A minibinder against a DUF4369 domain-containing protein

One leucine stands out in this site, a strand residue against which both a strand and a helix of the starting binder rest. It belongs to the target, a DUF4369 domain-containing protein from Flavobacteriaceae. The binder is a 94-residue minibinder.

Target sequence: MKLKLLLFILSITFSINIHSQNINTNPYWQGEIKLKDGTLKKGLVQVPNNPAQSRVAFKLTENSKKVKFKKKNIEAVKVVSKSGKIYEFEPVAVVITIKGNASLGKSLLLVYNQNNYVKFYFSSGVYRVNKNDELYTLYRFIQGQDFPTLNYYLKKRDYDKARLLYMTSLARGLKKGANAYFKEDPELLQKINNKELRFKDIDEIIATYLNTTKNM

Starting binder: GLTMKFIDDEDLDIIEMIADDGEYVARVFPDREKGVFVIRLREKSGGSAEVSVSTEPALRAVVLAIAREVFKADEEDLGAVSLILENLLLRYYE

Predicted structure:
């Protein structure tokens, strides 16, 4: 009774049924898709549009038919911008809470940096290509239903899933994530906790942690 | 406490929330034929309810209210619900 009353009250909202599909308009760049069965598809790869997308588009050549590969069958996607910059994406299972009770399934994340112990990834709510043919995951735009966020993840060697380190738009501040996941480097933690190092220093923070853990 | 996951196996896009004590299970999924999101809530005692909403604001409001009032979600859990909802919406508009 209480449950049905709650849902009934909430269901009174009226709505306009507006359906719009976001078509991936990112360019096709030279690249490759590595499938989980070991197959390597070299050709033109459409740069991923967002981490939740279910498929990645591919053409053998510019005039070839488009083929879409399911994310669940992909091990890695590599693309090369016209300026020669290499971007690698991986479908990675993600846990978004420190206590481990919330998961997104596989997200198509941009590989950021790694050593033999830990791999770092990041994403935004969408992936864009700017006018200089560079991936624009490091800068956010506000668009209609797009809610651009910058998310950092890490996966240690013994983890089965990546963990959310930092998110710009929610209550995953750098301190909370670092204290949960950087326990191997108490000096780094001290600098983060006393605000000597902040999110603007994220490249230095990650490089420091990678150096500390390189022989683990 | 609760466990939350986005299920996309077998071409399904489902958010599942399960109370740690087993008292409640909620599922959220699209119905593309009707152009709505279905929110289904079931009690261990046998009670159940279902509502459909057709806008993002309505979906967010209903699901967050269920998380807060039924599952007694704390602030970290509510943040996680918001992220999982964004993932469902990104898939819906794909």
């Amino acid at each position: 009774m209480k449950l049905k009353l709650l849902l009934f009250i909430l269901s009174i909202t009226f709505s306009i049924n507006i359906h719009s599909q976001n078509i991936n308009t990112n360019p096709y760049w030279q690249g490759e898709i590595k499938l989980k069965d070991g197959t390597l598809k070299k050709g033109l790869v459409q740069v991923p549009n967002n981490p939740a997308q279910s498929r990645v588009a591919f053409k053998l050549t510019e005039n070839s038919k488009k083929v879409k590969f399911k994310k669940k069958n992909i091990e890695a996607v590599k693309v090369v911008s016209k300026s020669g910059k290499i971007y690698e994406f991986e479908p990675v299972a993600v846990v978004i809470t420190i206590k481990g009770n919330a998961s997104l399934g596989k997200s198509l994340l941009l590989v950021y940096n790694q050593n033999n112990y830990v791999k770092f990834y990041f994403s935004s709510g969408v992936y864009r290509v700017n006018k200089n043919d560079e991936l624009y995951t490091l800068y956010r735009f506000i668009q209609g239903q797009d809610f651009p966020t910058l998310n950092y993840y890490l996966k240690k060697r013994d983890y089965d899933k990546a963990r959310l380190l930092y998110m710009t738009s929610l209550a995953r501040g750098l301190k909370k994530g670092a204290n949960a996941y950087f326990k191997e480097d108490p000096e780094l933690l001290q600098k983060i906790n006393n605000k000597e190092l902040r999110f603007k220093d994220i490249d230095e923070i990650i490089a420091t942690y990678l150096n500390t853990t390189k022989n683990m | 406490g609760l466990t939350m996951k986005f299920i996309d196996d077998e071409d399904l896009d489902i958010i599942e929330m399960i109370a740690d004590d087993g008292e409640y299970v909620a599922r959220v999924f699209p119905d593309r034929e009707k152009g709505v999101f279905v929110i289904r809530l079931r009690e261990k005692s046998g009670g159940s309810a279902e509502v459909s909403v057709s806008t993002e604001p309505a979906l967010r409001a209903v699901v967050l209210a269920i998380a807060r009032e039924v599952f007694k979600a704390d602030e970290e859990d509510l943040g996680a619900v918001s992220l999982i909802l964004e993932n469902l919406l990104l898939r819906y508009y794909e």

Every structure and every change in binding described here is computed, not measured. Each variant makes its swaps together on the running best, and they are carried forward only if the variant takes its place. All swaps are in the binder, and target residues are identified as such.

1. The first variant makes M4F, D74Y and Y92F. M4, in the first strand, pairs with target N101 and S103 and lies against A102; loop residue D74 forms a salt bridge with target K99; Y92 has no lasting partner. Where these swaps are made, predicted affinity drops sharply. F4 keeps the methionine's contacts, while Y74 and F92 engage nothing steadily. The lost charge pair is the likeliest cause.

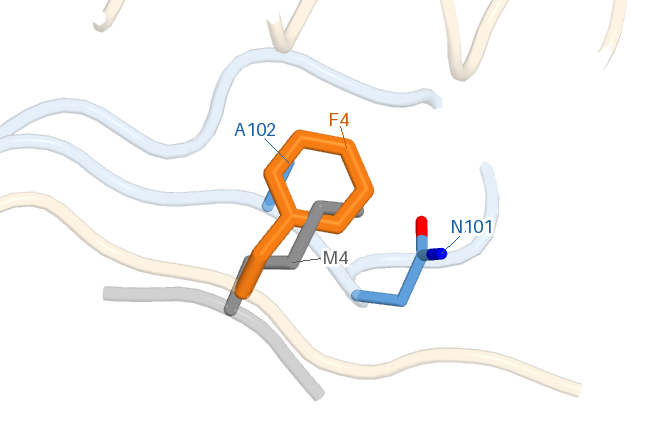
M4F beside target N101 and A102, with the old side chain gray, the new one orange and target residues blue. The close-ups each come from a single predicted structure, whose polar contacts are dashed; the text follows the consensus of the predictions, so the two can differ.

2. Next come M4S and, in the second helix, G79W and L83D. M4 lies against target A102, G79 grazes target L170, and L83 rests on target I96, M167 and L170. With these swaps, predicted affinity stays about where it was. S4 keeps the strand pairing but leaves A102, W79 reaches target A171, and D83 forms a salt bridge with target R140. These gains may offset the lost hydrophobic contact.

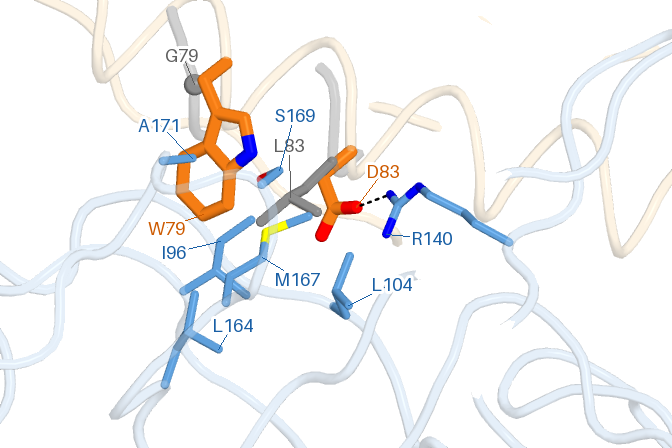
L83D and G79W near target I96, R140, M167 and A171.

3. F6V joins E56I and A58Y in the first helix. F6 pairs with target S103 and covers L104, the leucine at the heart of the site; E56 is unengaged, and A58 brushes target T13. The predicted result is a large regression from the starting design. V6 still meets L104 but loses the pairing, I56 reaches target I142 and Q143, and Y58 skims target L10. Valine may be too small to seat the strand well.

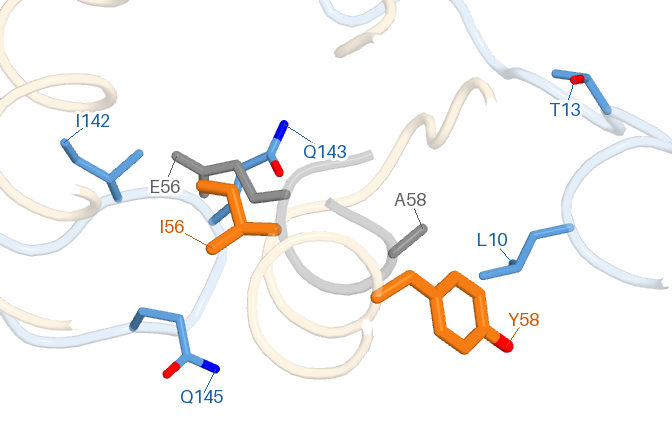
E56I and A58Y near target L10, T13, I142 and Q143.

4. This variant combines F37I, N87Y and Y93R. F37, in the fourth strand, has no steady partner; in the second helix, N87 touches target L104, and Y93 meets target S20 and pairs with N22's backbone. The model suggests that these swaps leave affinity higher than before, and the variant becomes the running best. I37 meets target I18, and R93 adds target Q21. Y87 spreads over target P51, A52, L104 and S107, hydrogen-bonding to the serine. A ring with a polar tip plausibly suits that mixed surface, although credit cannot be divided among the swaps.

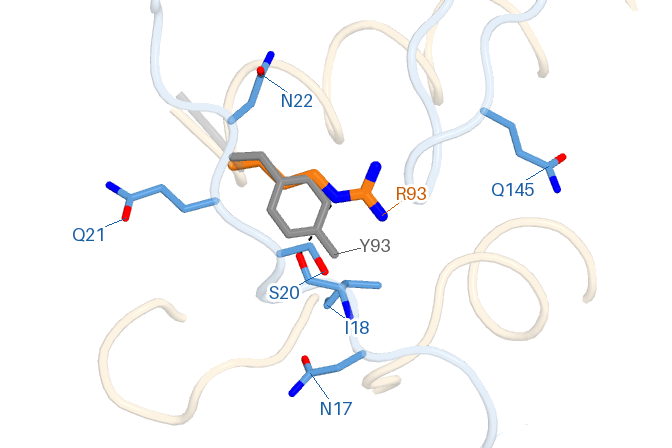
Y93R beside target S20, Q21 and N22.

5. The swaps are I66K, A80L and Y87F. I66, in the first helix, rests on target L7, A80 on target I96, and Y87 hydrogen-bonds to target S107. Where they are made, computed affinity falls steeply. K66 leaves L7, and the binder's contacts with target L3, K4 and S11 disappear. L80 adds target T97 and A171; F87 keeps the ring contacts without the hydrogen bond. Both the missing hydroxyl and a charge at a hydrophobic contact could be costly.

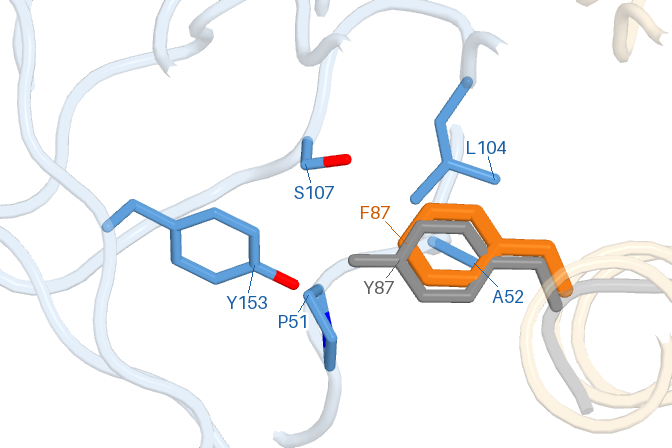
Y87F among target P51, A52, L104 and S107.

6. E76A, Y87S and Y92H all alter the second helix. E76 lies along target T97 and I98, hydrogen-bonds to I98's backbone and forms a salt bridge with target R172. Y87 covers the patch around target L104, and Y92 here meets target I18 and H19. With these swaps, predicted affinity is much lower. A76 and S87 scarcely reach the target, and H92 keeps only I18. Shortening these side chains probably leaves gaps with nothing to compensate.

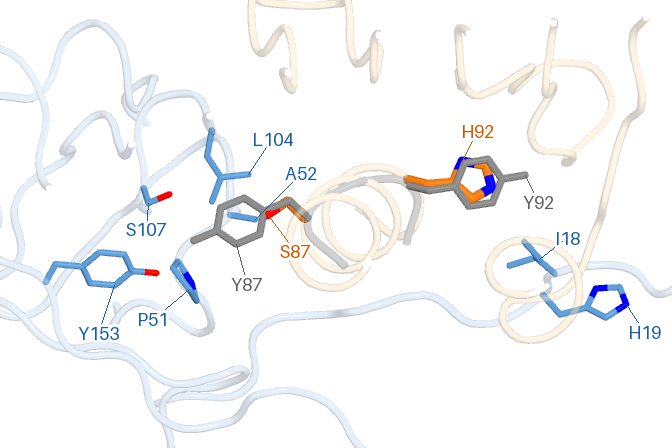
Y87S and Y92H with target I18, H19, A52, L104 and S107.

7. A58K and I84N accompany R93Y, a return to the starting residue. A58 is unengaged, I84 rests on target I96 and L104, and R93 lies along target S20 and Q21. The prediction shows no real change from the running best. K58 only skims the target, and Y93 retains the pairing with target N22. N84 gives up I96 but hydrogen-bonds to target S103's backbone, while F6 loses its strand pairing. Arginine at 93 appears dispensable.

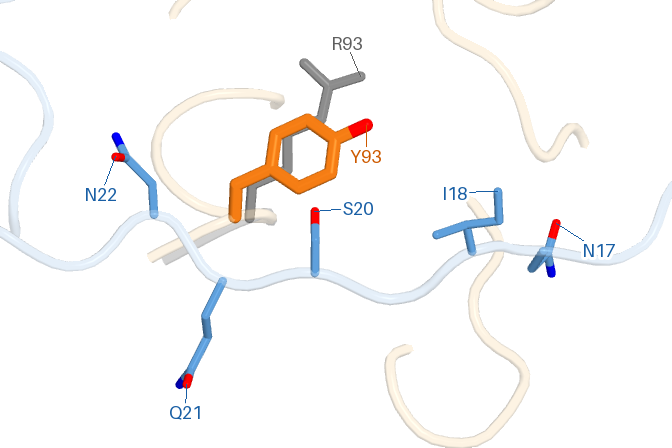
R93Y beside target S20, Q21 and N22.

8. S52E, S54K and T55S fall in the fifth strand and the following loop. S52 has no steady partner, S54 pairs with target I18's backbone, and T55 touches target S15 and I16. The model suggests that these swaps leave affinity roughly where it was. E52 remains free, K54 keeps the pairing, and S55 retains S15. A contact made through the backbone presumably allows freedom in the side chain.

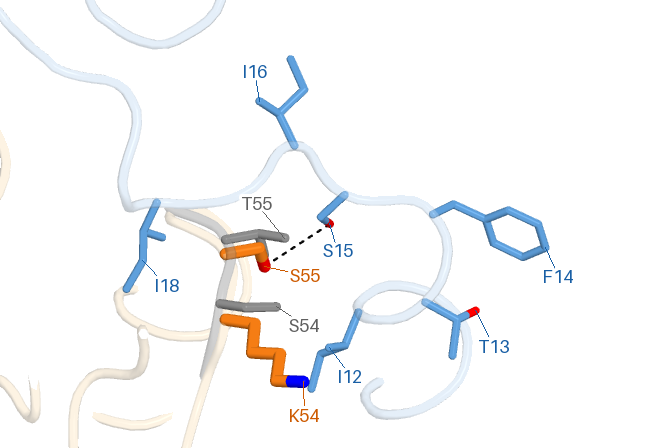
T55S and S54K alongside target S15, I16 and I18.

9. This variant makes G35L, L83V and R91K. G35, in the fourth strand, hydrogen-bonds to target H19; L83 rests on target I96 and M167; R91, in the second helix, lies on target A52 and S54, near the like charge of K71. Where these swaps are made, predicted affinity drops sharply. The binder cannot be placed with confidence, so there are no reliable contacts to explain the loss.

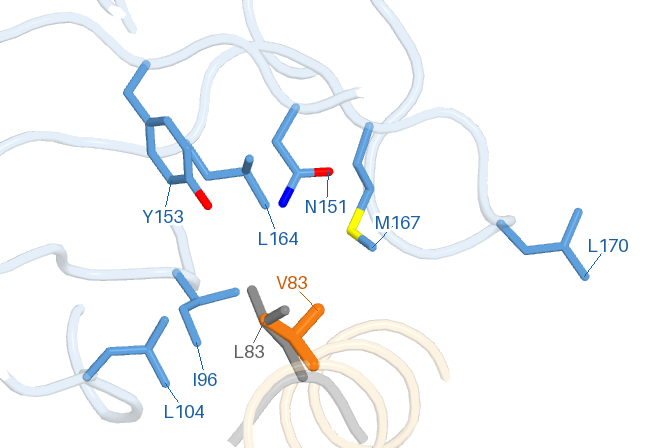
L83V near target I96, L104 and M167.

10. E76Q, L83F and L90F run along the second helix. E76 engages target T97, I98 and R172; L83 meets target I96 and M167; L90 meets target N50 and A52. With these swaps, computed affinity stays near that of the running best. Q76 trades its partners for a hydrogen bond to target K176, F83 adds target L104, and F90 adds target N22 and Q53. Broader packing may balance the lost salt bridge.

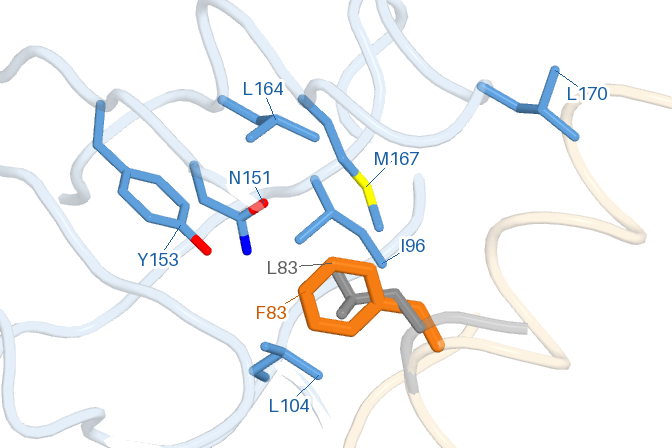
L83F against target I96, L104 and M167.

11. The swaps are D74W, D77W and R91N. Both aspartates form salt bridges with target K99, D77 also hydrogen-bonds to target N101, and R91 lies on target A52 and S54. The predicted outcome is a large regression from the running best. No trustworthy arrangement of the complex emerges, so any explanation is tentative. Bulky neutral rings cannot supply the negative charge that K99 previously met.

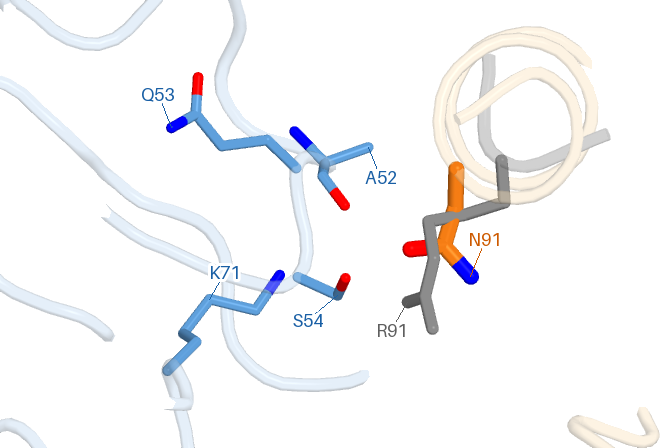
R91N near target A52, Q53, S54 and K71.

12. L2F and M4I, in the first strand, come with I84M. L2 hydrogen-bonds through its backbone to target N101; M4 pairs with N101 and S103 and touches A102; I84 rests on target I96 and L104. The model suggests that these swaps leave affinity higher than before, and they join the running best. F2 and I4 preserve the old contacts, while M84 extends to target A102 and S103. Flexible methionine may fill the space beside the paired strands better, and isoleucine generally favors strands, but neither effect is isolated.

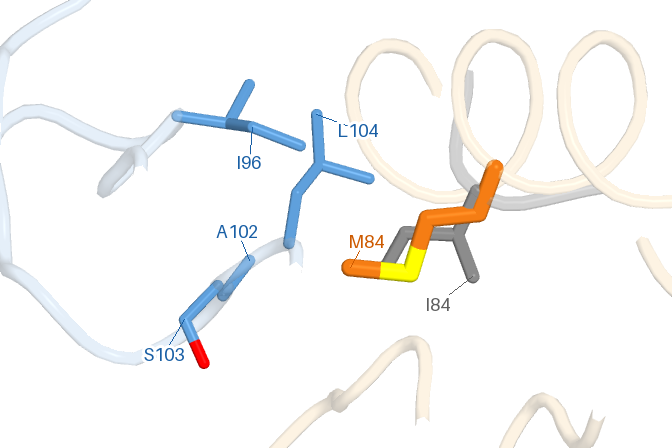
I84M against target I96, A102, S103 and L104.

13. Next are R60E, E76M and R91G. R60, in the first helix, is unengaged; E76 bonds to target I98 and R172; R91 lies across target A52, Q53 and S54. Where these swaps are made, predicted affinity falls. E60 gains a salt bridge with target R140, M76 touches I98 and R172 without polar bonds, and G91 loses contact. The new charge pair seemingly cannot repay these losses, and glycine may also loosen the helix.

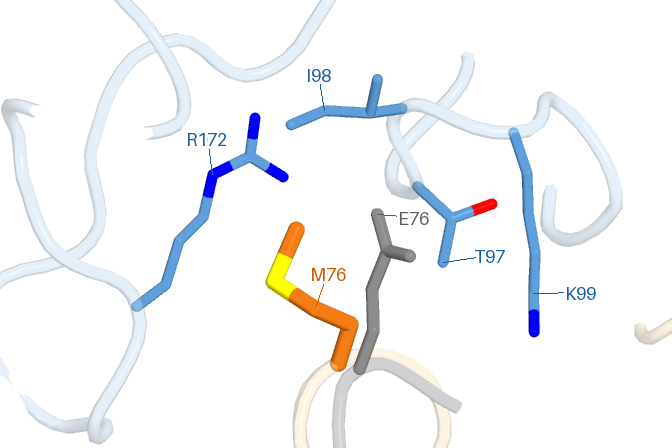
E76M beside target T97, I98 and R172.

14. This variant makes K5R, F6P and Y92F. K5 grazes target S103, F6 pairs with target S103 and G105 and covers L104, and Y92 touches target H19. With these swaps, predicted affinity declines. R5 changes little, and F92 shifts to target I18. P6 still meets L104 but loses the pairing, and the binder's salt bridges to target K71 and K72 vanish. Proline, lacking a backbone NH, probably disturbs the strand edge.

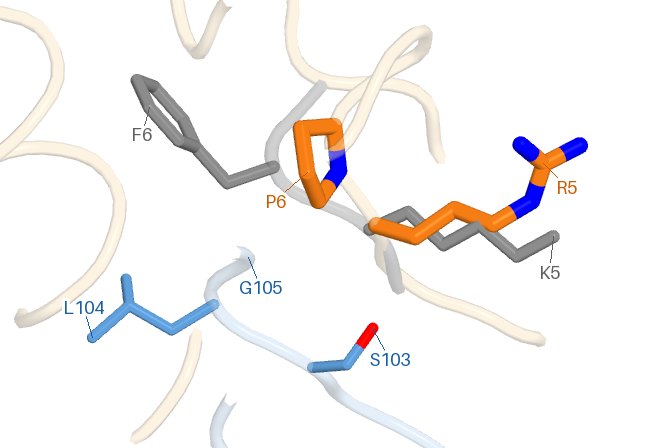
F6P and K5R along target S103, L104 and G105.

15. A49V and L83I accompany Y92F. A49, in the fifth strand, touches target L7; L83 rests on target I96 and M167; Y92 meets target H19. The computed outcome is essentially no change from the running best. V49 and I83 keep the same partners, and F92 again moves to target I18. Similar hydrophobic groups seem interchangeable here, and the tolerance of F92 points away from it as the cause of the losses in variants 1 and 14.

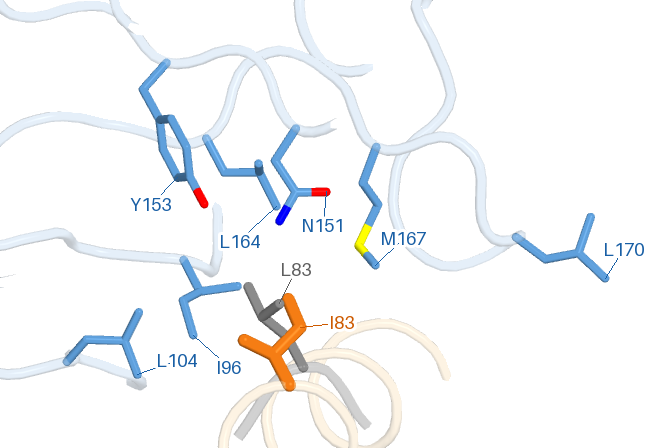
L83I near target I96 and M167.

16. The swaps are G35Y, E86Y and R93K. G35 hydrogen-bonds to target H19; E86, in the second helix, forms a salt bridge with target R140; R93 pairs with target N22. The model suggests that they leave affinity about where it was. Y35 rests on H19, and K93 keeps the pairing. Y86 exchanges R140 for target G125, F147 and P148, hydrogen-bonding to the glycine's backbone, in what may be an even trade.

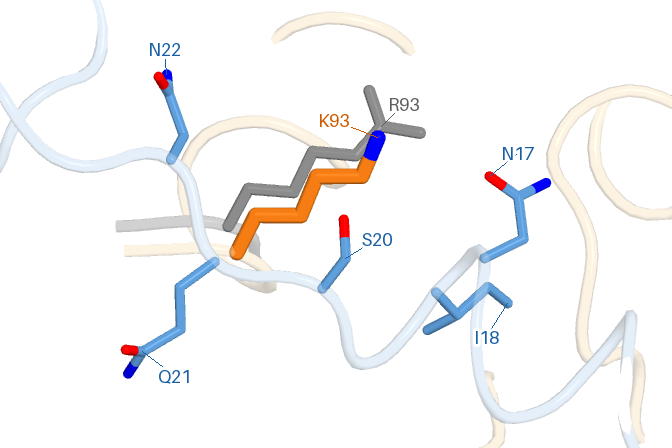
R93K beside target S20, Q21 and N22.

17. T3V, D11N and L83F come together. T3, in the first strand, brushes target N101; loop residue D11 is unengaged; L83 rests on target I96 and M167. Where these swaps are made, predicted affinity is largely preserved. V3 and N11 add no contacts, while F83 also reaches target L104 and L170. F6 loses its strand pairing as binder D9 and E10 engage target K106, so the gains and losses may cancel.

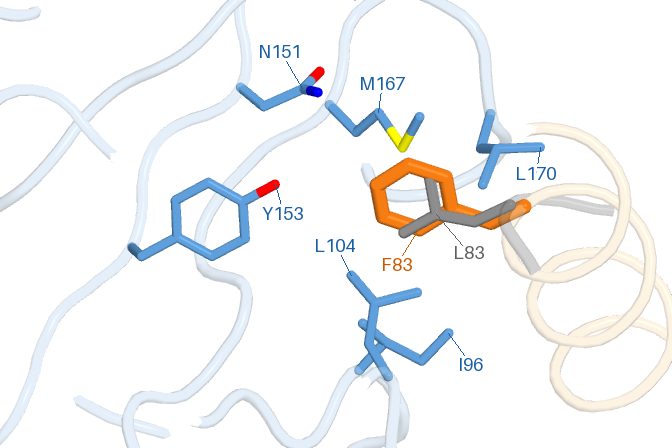
L83F among target I96, L104, M167 and L170.

18. This variant makes E56K, D74E and E76R. E56 has no steady partner, while D74 and E76 form salt bridges with target K99 and R172, respectively. With these swaps, predicted affinity falls. K56 pairs with target D146, but E74 hardly reaches K99, and R76 keeps only target I98. Glutamate may have the wrong geometry at 74, and arginine at 76 is probably unwelcome beside a basic surface.

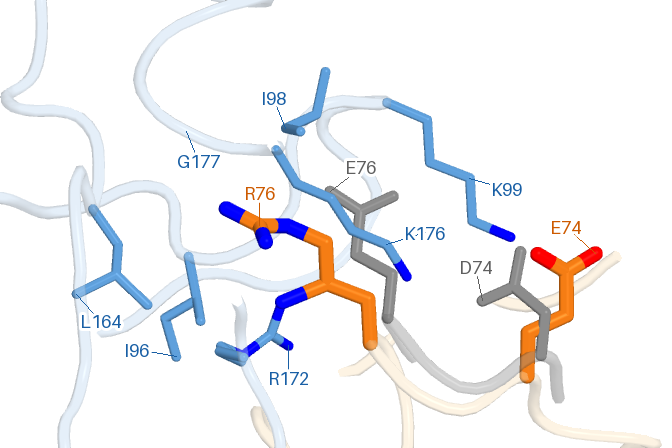
E76R and D74E near target I98, K99, R172 and K176.

The best design overall is variant 12, which carries L2F, M4I, F37I, I84M, N87Y and Y93R. It is predicted to bind far better than the start, and its interface is modelled with confidence.

Final binder: GFTIKFIDDEDLDIIEMIADDGEYVARVFPDREKGVIVIRLREKSGGSAEVSVSTEPALRAVVLAIAREVFKADEEDLGAVSLMLEYLLLRYRE

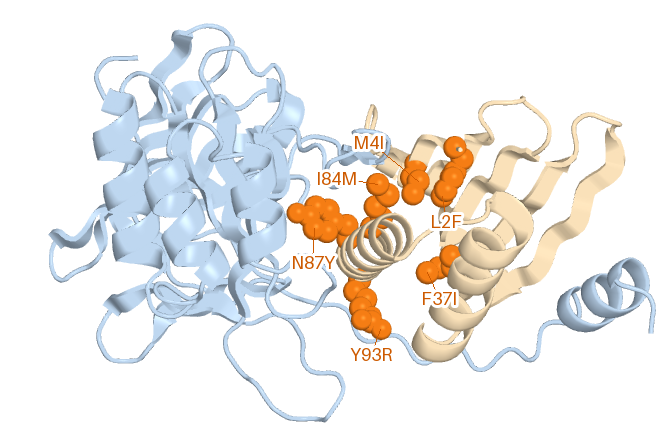
The whole final complex, with the target pale blue, the binder pale orange and side chains that differ from the start as orange spheres.

The predictions favor a binder that lays a strand along target N101 to G105 and a helix across target I96 and L104. Binder positions 2, 4 and 6 supply backbone hydrogen bonds, with phenylalanine preferred to valine or proline at 6. In the helix, the favored design has methionine at 84 and tyrosine at 87, the latter covering target P51, A52 and L104 and bonding to S107. Position 83 accepts several side chains, as do 54 and 93, which bind largely through their backbones.

The predictions also favor aspartates at binder positions 74 and 77 facing target K99, glutamate or glutamine at 76 near target R172 and K176, and a hydrophobic residue at 66. Variants that strip those aspartates, put alanine, methionine or arginine at 76, or replace Y87 or R91 all fare worse in prediction. Such swaps are best avoided, with the caution that each is seen only in company with others.